The target was a bacterial putative pterin-4-alpha-carbinolamine dehydratase: MEKLRKEEAQDLIKRLKNWKLQDEQISAQWQFTDFTEAMVFINKVAILAERHGHHPEIFNVYNRVRLTLTTHDAGGLTQKDFDLAMAIDELLS

The starting antibody Fv, with its heavy (H:) and light (L:) chains each numbered sequentially, was: VH: QITLKESGPTLVKPTQTLTLTCTVSGFSLTKYHVNWIRQPPGKALEWLGVIGYKGKKRYNAAFMSRLTITKDNSKNQVVLTMNNMDPVDTATYYCARTGIIVSASDSEYWGQGTLVTVSS VL: DIQMTQSPSSLSASVGDRVTITCKASQDIGWFLAWYQQKPGKAPKLLIYDADDLQTGVPDRFSGSGYGTDFTFTISSLQPEDIATYFCQQSDGFIWTFGQGTKLEIK

Modelled complex:
């Protein structure tokens, strides 16, 4: 999997809804009604991550969730990061 | 087209109870939160409270003793009730939609607001 | 219990000037910060959400930055139509708190 050029990542981020690009990572964060709704979302993300073979860093406190994506083996962002982010955005559509 | 419209009396006497209705169109109250906000003339916006998509409510502590927010999902209506009105409660009242997931961009819509005057 | 302290309370600037408005939260709110524009007799208009994301249809002379407690709103080149009052708003925990507002005038 090939590391994306900066210009490529900047173009791809525009296709996402809630994700921000910084420091060779993309991240997004959400606030849910309560802890149960946050955990439902996290579990749906886990199912997608297993299907994609690519996994986010997951941060959760109560109803807040932050997801961070990067490709460690590539030392930066790859298409896998954006494919998974796009799939995650679709969960919330 | 997504819309929210506030309706109710424009004049209320001191000590009376205010009831405002937010009628929504173009979305389901089972999928979105609705907030109530007011603005006294020439002053800052004041958040009153929110009713969530499952009906859970949160109120501004300054108002919670006299404030009730309810909804009827089938009628597309959210109702604000505020007891014991006082001239300082004169304001434009707004309802506003937000998403279940707080990312404001494509989820937030405001009504046009309705001015409520409290005087004898 | 989150307090938003907005400054300045009023500001006078010339067309073409760079304008900066700040908000400080009493506790860490992450990026759950929005900026609104309000013209007399109108409902507030959302300009910026999530601290630095521009709402669709908003001119790119408007921008925001910040994370945690300190947030900045900037108009890079003031235009006559930007005369308005500007508010920050936090939404952490589904409780909204507005700043006091900054009344912007053209001198």
């Amino acid at each position: 999997m090939e590391k994306l050029r900066k210009e490529e990542a900047q173009d791809l981020i525009k296709r996402l809804k809630n994700w921000k690009l910084q420091d060779e990572q993309i991240s997004a964060q959400w606030q849910f009604t309560d802890f149960t709704e946050a955990m439902v979302f996290i579990n749906k993300v886990a199912i997608l991550a297993e299907r994609h073979g690519h996994h986010p860093e997951i941060f959760n406190v109560y109803n807040r969730v932050r997801l961070t994506l990067t490709t460690h083996d590539a030392g930066g962002l790859t298409q896998k990061d954006f494919d998974l982010a796009m799939a995650i955005d679709e969960l919330l559509s | 087209q997504i819309t929210l419209k506030e309706s109710g009396p424009t004049l209320v006497k001191p000590t009376q109870t205010l009831t405002l209705t937010c009628t929504v169109s173009g979305f389901s109250l089972t999928k979105y939160h609705v907030n109530w906000i007011r603005q006294p003339p020439g002053k800052a916006l004041e958040w009153l409270g929110v009713i969530g998509y499952k009906g859970k409510k949160r109120y501004n502590a300054a108002f919670m003793s006299r404030l009730t927010i309810t909804k009827d999902n089938s009628k597309n209506q959210v109702v604000l009730t505020m007891n014991n009105m006082d001239p300082v409660d004169t304001a434009t009242y707004y309802c506003a939609r937000t998403g279940i997931i707080v990312s404001a961009s494509d989820s937030e819509y405001w009504g046009q607001g309705t001015l409520v005057t409290v005087s004898s | 219990d989150i307090q938003m302290t907005q400054s300045p309370s009023s500001l006078s600037a010339s067309v073409g000037d760079r304008v900066t408005i700040t908000c400080k939260a009493s506790q860490d709110i992450g990026w759950f910060l929005a900026w609104y524009q309000q013209k007399p007799g109108k409902a507030p208009k959302l300009l910026i959400y999530d601290a630095d994301d521009l709402q669709t249809g908003v001119p790119d002379r408007f921008s925001g930055s910040g994370y945690g407690t300190d947030f900045t709103f900037t108009i890079s080149s003031l235009q006559p139509e930007d005369i308005a009052t500007y508010f920050c708003q936090q939404s952490d925990g589904f409780i909204w708190t507005f700043g006091q507002g900054t009344k912007l005038e053209i001198k």

All structures and outcomes here were predicted by computation, with designs judged at the binding interface, and none was measured.

Step 1 combined H:K54H + L:D50W + L:D92S, in CDR-H2, CDR-L2 and CDR-L3 respectively. The starting design could not be placed reliably on the target, so what the old residues touched was unknown. Due to these mutations, the predicted interaction was undermined. The variant had no trustworthy placement either, which left no contacts to explain the loss. The starting design remained the baseline.

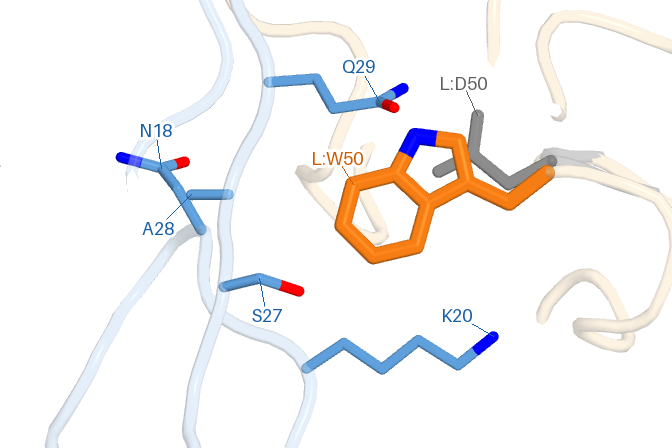
L:D50W near target N18, K20, S27, A28 and Q29, with the old binder laid onto the new pose, the old side chain in gray, the new one in orange and target residues in blue. These views use one predicted model apiece and draw its polar contacts as dashes; the description keeps to bonds found in a majority of the models.

Step 2 tried L:W31D in CDR-L1, exchanging a bulky aromatic residue, whose contacts were likewise unknown, for a small acidic one. This mutation was expected to strengthen the complex with the target. The Fv now took up a credible pose in which L:D31 formed a salt bridge with target R66. Pairing opposite charges, which tryptophan could not do, probably helped to anchor the loop. The variant became the baseline.

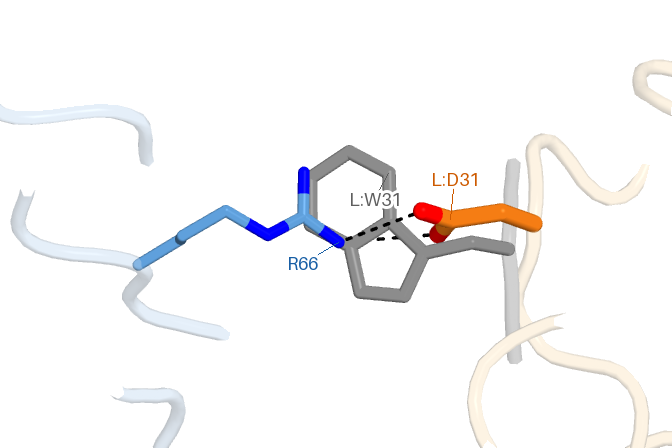
L:W31D beside target R66, with the old binder laid onto the new pose.

Step 3 made H:I101F in CDR-H3, where the isoleucine rested against target N18 and W30. Given this mutation, the model expected essentially unaltered binding. The phenylalanine kept both contacts and also reached target L92, but the backbone of L:S91 lost a hydrogen bond to target Q31. The extra packing and the lost bond may have offset each other. The baseline kept its isoleucine.

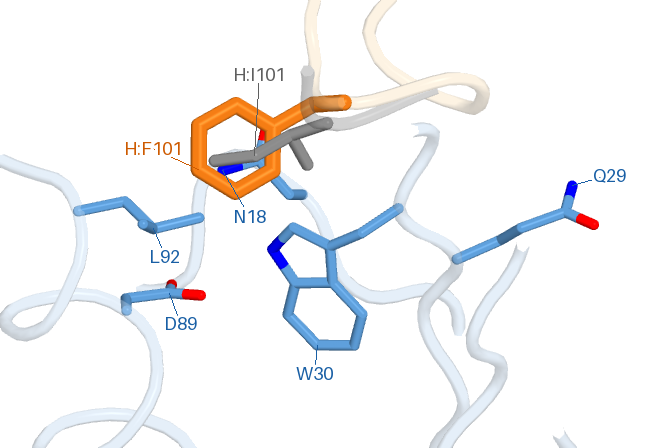
H:I101F among target N18, Q29, W30, D89 and L92.

Step 4 combined H:I101L + L:D53Q + L:F94S. In the baseline, H:I101 lay against target N18 and W30, L:D53 in CDR-L2 formed a salt bridge with target K20, and L:F94 in CDR-L3 leaned on target Q31 and T33. Applied together, the mutations yielded a binder predicted to be tighter.

H:L101 kept the same partners, while L:Q53 only grazed target K20 and L:S94 only grazed target Y62. Elsewhere, H:H33 settled against target F32, H:R58 met target Y62, and the H:G99 backbone gained a hydrogen bond to target Q31. In exchange, H:Y53 lost its packing against target E37, H:S103 its hydrogen bond to the target Q29 backbone, and L:S91 its backbone bond to target Q31. Since the mutated residues themselves made less contact, the benefit may have come from a reseating of the Fv, though no single mutation could be credited. All three were carried forward.

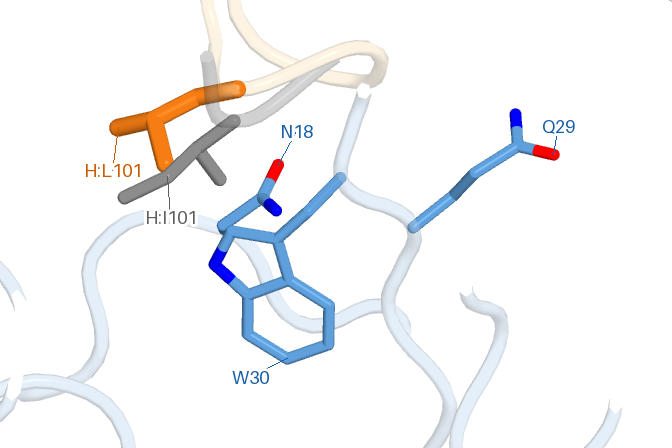
H:I101L beside target N18, Q29 and W30.

Step 5 shortened the same CDR-H3 side chain with H:L101A, removing a leucine that touched target N18 and W30. The predicted verdict was a gain. The alanine retained only the contact with target N18, so the contacts did not explain the improvement. Possibly a small residue let the loop sit more comfortably, although the larger phenylalanine had carried no evident penalty in an earlier background. H:A101 joined the baseline.

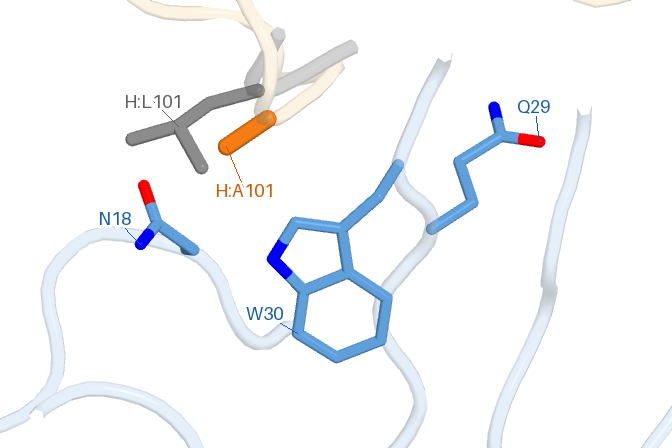
H:L101A beside target N18, Q29 and W30.

Step 6 combined H:H33M + L:Q53D + L:S91Y. H:H33 in CDR-H1 had hydrogen-bonded to the backbone of target Q31 and rested on target F32. L:Q53 by now had a hydrogen bond to target K20, and L:S91 in CDR-L3 had one to target R64. Due to this set, the modelled interaction was weakened. H:M33 lay against target Q31 and F32, L:D53 formed a salt bridge with target K20, and L:Y91 pressed against target R64. Trading hydrogen bonds for plain packing at H:33 and L:91 was a plausible cause, but the step could not separate the mutations. None was kept.

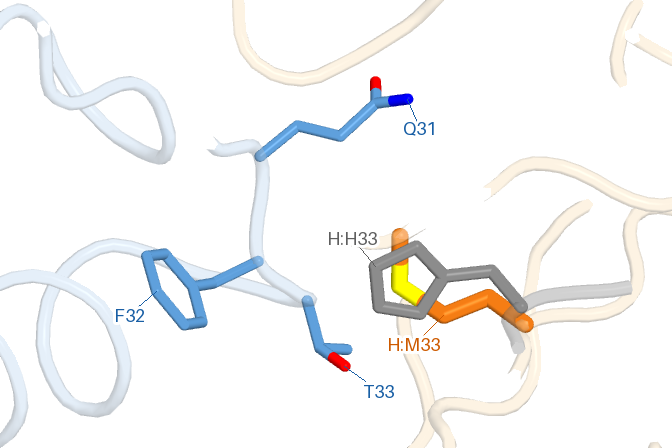
H:H33M beside target Q31, F32 and T33.

Step 7 tried H:Y53V in CDR-H2, where the tyrosine made only glancing contact with target F32, E37 and L92. The mutation was expected to weaken the complex. The valine reached none of those residues and merely brushed target T33. Such light contacts explained little, but the ring may have covered the edge of the interface, or supported the loop's shape, better than a short branched side chain could. The tyrosine stayed.

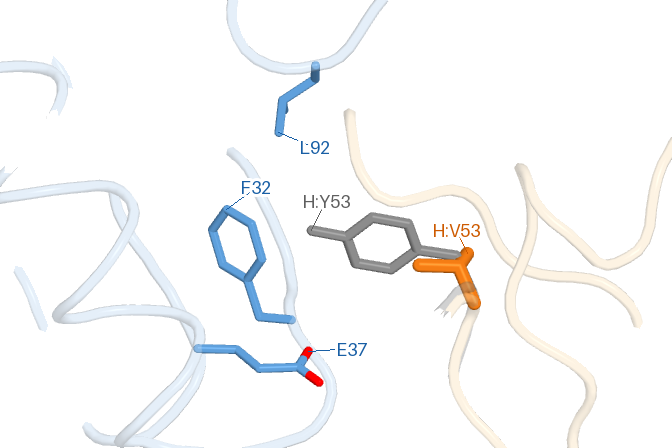
H:Y53V near target F32, E37 and L92.

Step 8 took L:Q53D alone, replacing the glutamine that hydrogen-bonded to target K20. Given this mutation, the model expected binding much like the baseline's. The aspartate restored the salt bridge with target K20, which was apparently worth no more than the neutral hydrogen bond. This also suggested that the loss in step 6 involved H:H33M, L:S91Y or both. The baseline kept L:Q53.

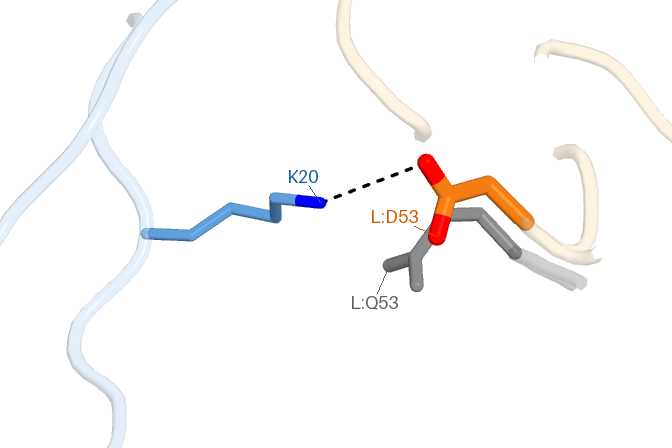
L:Q53D beside target K20.

Step 9 made L:S91G, removing the serine side chain that hydrogen-bonded to target R64. Applied to this Fv, it yielded a binder computed to be about equivalent to the baseline. The glycine bonded to target R64 through its backbone, which probably made up for the missing hydroxyl. The tyrosine in step 6 had offered no such replacement. The serine was retained.

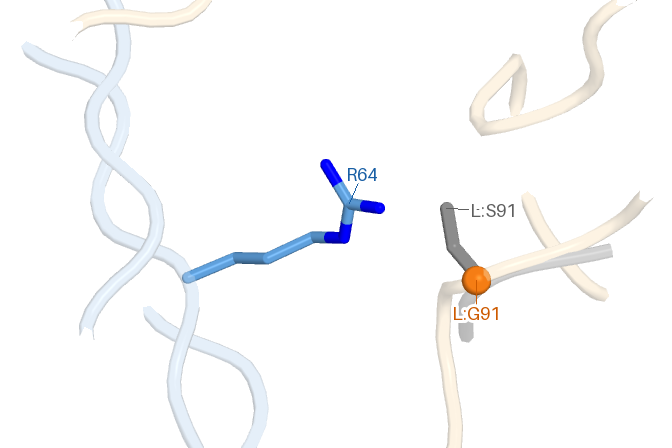
L:S91G beside target R64.

Step 10 changed the neighboring CDR-L3 position with L:D92L, where the aspartate had scarcely reached target V61. The computed verdict was a gain. The leucine packed against target V61, and L:D50 gained a salt bridge with target R64. A nonpolar side chain probably suited the valine better than a carboxylate, which is costly to remove from water, and the new charge pair may have added to the benefit. This variant became the baseline.

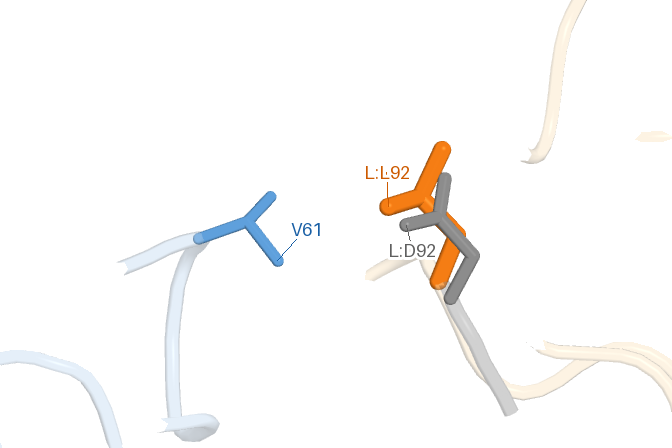
L:D92L beside target V61.

Step 11 tried L:S94E at a serine that now sat against target Y62. The predicted interaction was largely undisturbed by the mutation. The glutamate lay against the same tyrosine and found no charged partner, so its extra length and charge seemed to add nothing. It was not carried forward.

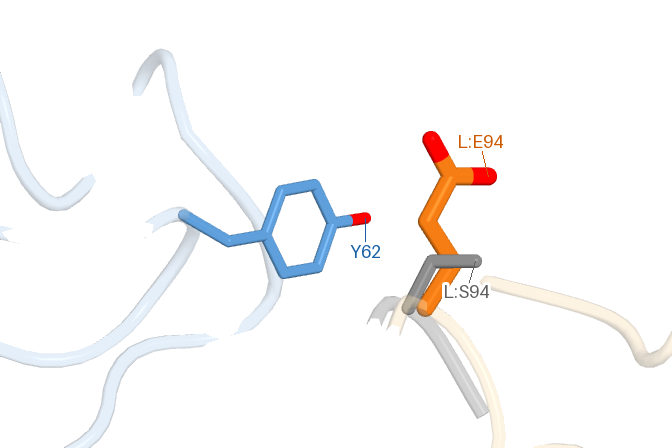
L:S94E beside target Y62.

Step 12 made H:V102I in CDR-H3. The valine shared a backbone-to-backbone hydrogen bond with target Q29 and lay along target Q29, W30 and Q31. The mutation was expected to leave the complex about unchanged. The isoleucine preserved all of this and also touched target R64. Both branched side chains apparently supported the backbone pairing, and the added reach counted for little. The valine stayed.

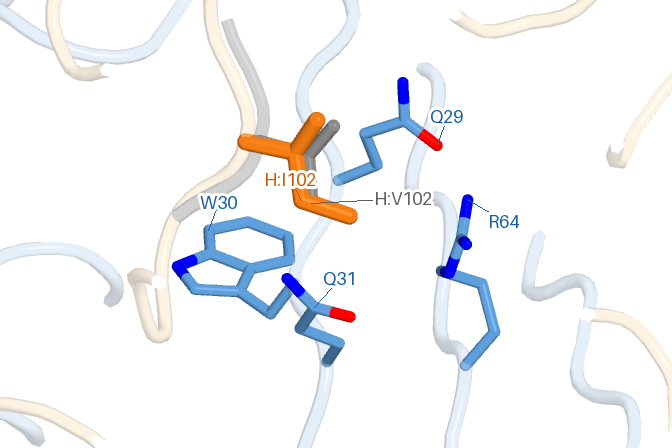
H:V102I among target Q29, W30, Q31 and R64.

Step 13 introduced a side chain into CDR-H2 with H:G52T, where the glycine had only skimmed target T33. Given this mutation, the model expected diminished binding. The threonine both hydrogen-bonded to target T33 and packed against it, but its surroundings rearranged. H:Y53 gained a hydrogen bond and packing with target E37, and H:K54 left the like-charged target K44 to touch E37 too. Meanwhile H:H33 lost its packing with target F32, and H:K56 its packing with target E37. Making room for threonine may have cost more than the new contacts returned. The baseline kept its glycine.

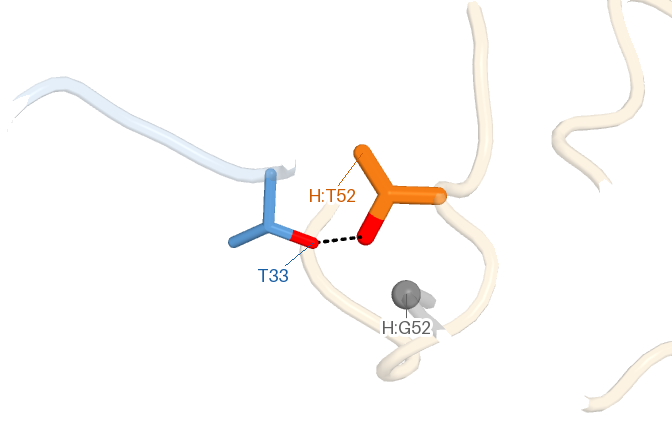
H:G52T beside target T33.

Step 14 enlarged a CDR-L1 ring with L:F32W. The phenylalanine had nestled among target F59, V61, R64 and R66. Applied to the baseline, the mutation yielded a binder predicted to be looser. The tryptophan exchanged target V61 for Q29 while keeping the other partners. L:S91 gained a backbone hydrogen bond to target R64, but L:D50 lost its salt bridge with that arginine. The larger ring probably fitted the patch less well and disturbed the neighboring charge pair. It was not kept.

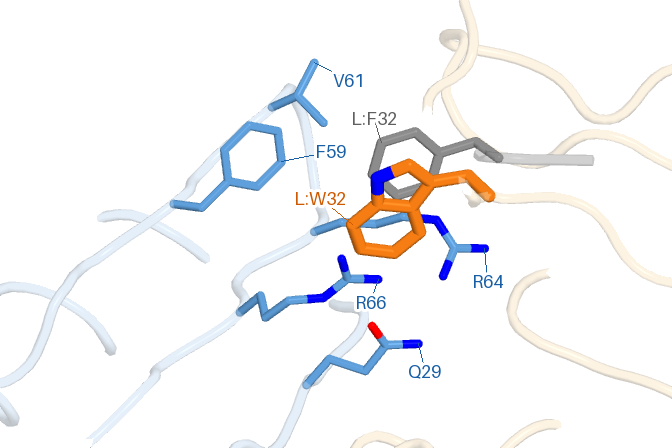
L:F32W among target Q29, F59, V61, R64 and R66.

Step 15 tried H:R58F in CDR-H2, where the arginine hydrogen-bonded to the backbone of target T33 and lay against target Y62. The predicted verdict was a loss. The phenylalanine packed against target T33 but kept neither original interaction. Elsewhere, target E37 gained a hydrogen bond and packing with H:Y53 while losing its packing with H:K56, and H:K54 moved away from target K44. Target Q31 bonded to the backbone of L:S91 in place of H:G99. Arginine's long reach and hydrogen-bonding tip probably tied the two target loops to the Fv in a way the ring could not. The arginine stayed.

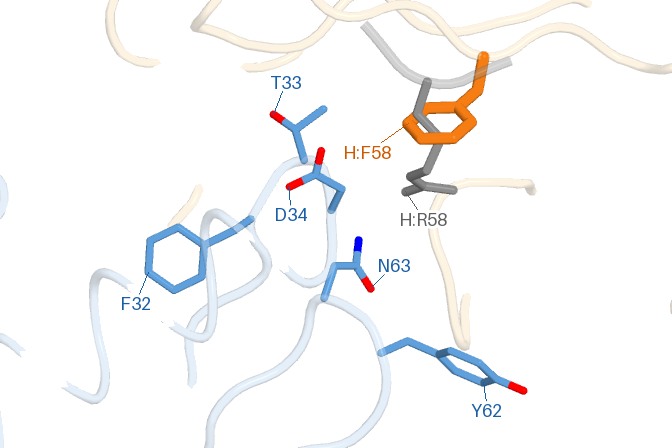
H:R58F among target F32, T33, D34, Y62 and N63.

Step 16 combined H:K54H + L:D50H + L:G93M. H:K54 had sat near the like charge of target K44, and L:G93 in CDR-L3 had hardly touched target Y62. L:D50 had a hydrogen bond to target Q29 and salt bridges with target R64 and R66. Due to these mutations, the predicted interaction was severely undermined.

H:H54 only brushed target E37, L:M93 rested on target Y62, and L:H50 hydrogen-bonded to target Q29 and R64 but formed no salt bridge. L:S94 gained a hydrogen bond to target N63, whereas H:R58 lost its bond to the target T33 backbone and L:F32 came away from target F59 and R66. Removing the acid that served both target arginines was the likeliest cause, although no variant isolated it. The baseline was unchanged.

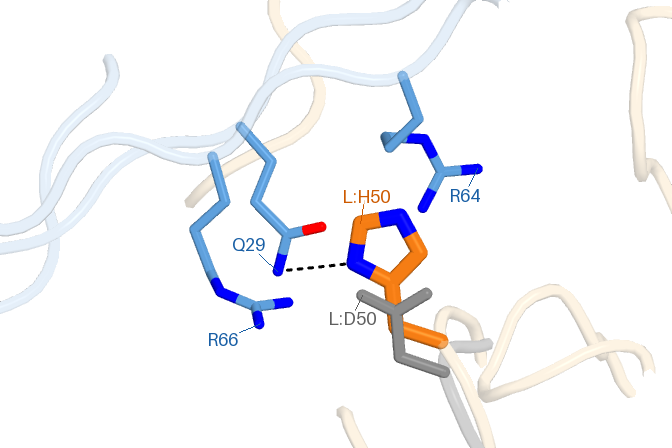
L:D50H beside target Q29, R64 and R66.

The best design was the one from step 10, which differed from the start by H:I101A + L:W31D + L:D53Q + L:D92L + L:F94S. It had a confidently modelled interface and ranked far above the start in predicted binding: VH: QITLKESGPTLVKPTQTLTLTCTVSGFSLTKYHVNWIRQPPGKALEWLGVIGYKGKKRYNAAFMSRLTITKDNSKNQVVLTMNNMDPVDTATYYCARTGIAVSASDSEYWGQGTLVTVSS VL: DIQMTQSPSSLSASVGDRVTITCKASQDIGDFLAWYQQKPGKAPKLLIYDADQLQTGVPDRFSGSGYGTDFTFTISSLQPEDIATYFCQQSLGSIWTFGQGTKLEIK

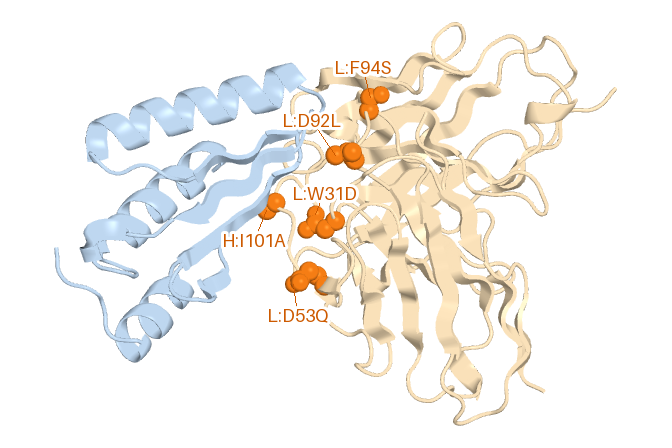
The whole final complex, with the target in pale blue, the binder in pale orange and the side chains that differ from the start as orange spheres.

On the light chain, the predictions favored acids facing the target's arginines, with L:D31 paired to R66 and L:D50 to both R64 and R66. Beside these they favored nonpolar residues of moderate size: phenylalanine at L:32 over target F59 and V61, and leucine at L:92 against V61. A small residue able to hydrogen-bond to target R64 sufficed at L:91. Negative charge brought no advantage at L:53 or L:94.

On the heavy chain, the favored design ran CDR-H3 along the target's Q29 to Q31 strand, with backbone hydrogen bonds from H:G99, H:I100 and H:V102. Alanine did best at H:101, and either valine or isoleucine served at H:102. H:H33 and H:R58 supplied hydrogen bonds to the target's backbone, and H:K56, which was never varied, formed a salt bridge with target D34.

The predictions disfavored threonine in place of H:G52, valine in place of H:Y53, phenylalanine in place of H:R58 and tryptophan in place of L:F32. Combinations that replaced L:D50 or H:H33 also lost, though neither position was tested alone. The closeness of H:K54 to target K44 remained a possible weakness, but every variant that relieved it also gave up other contacts and was predicted to bind less well.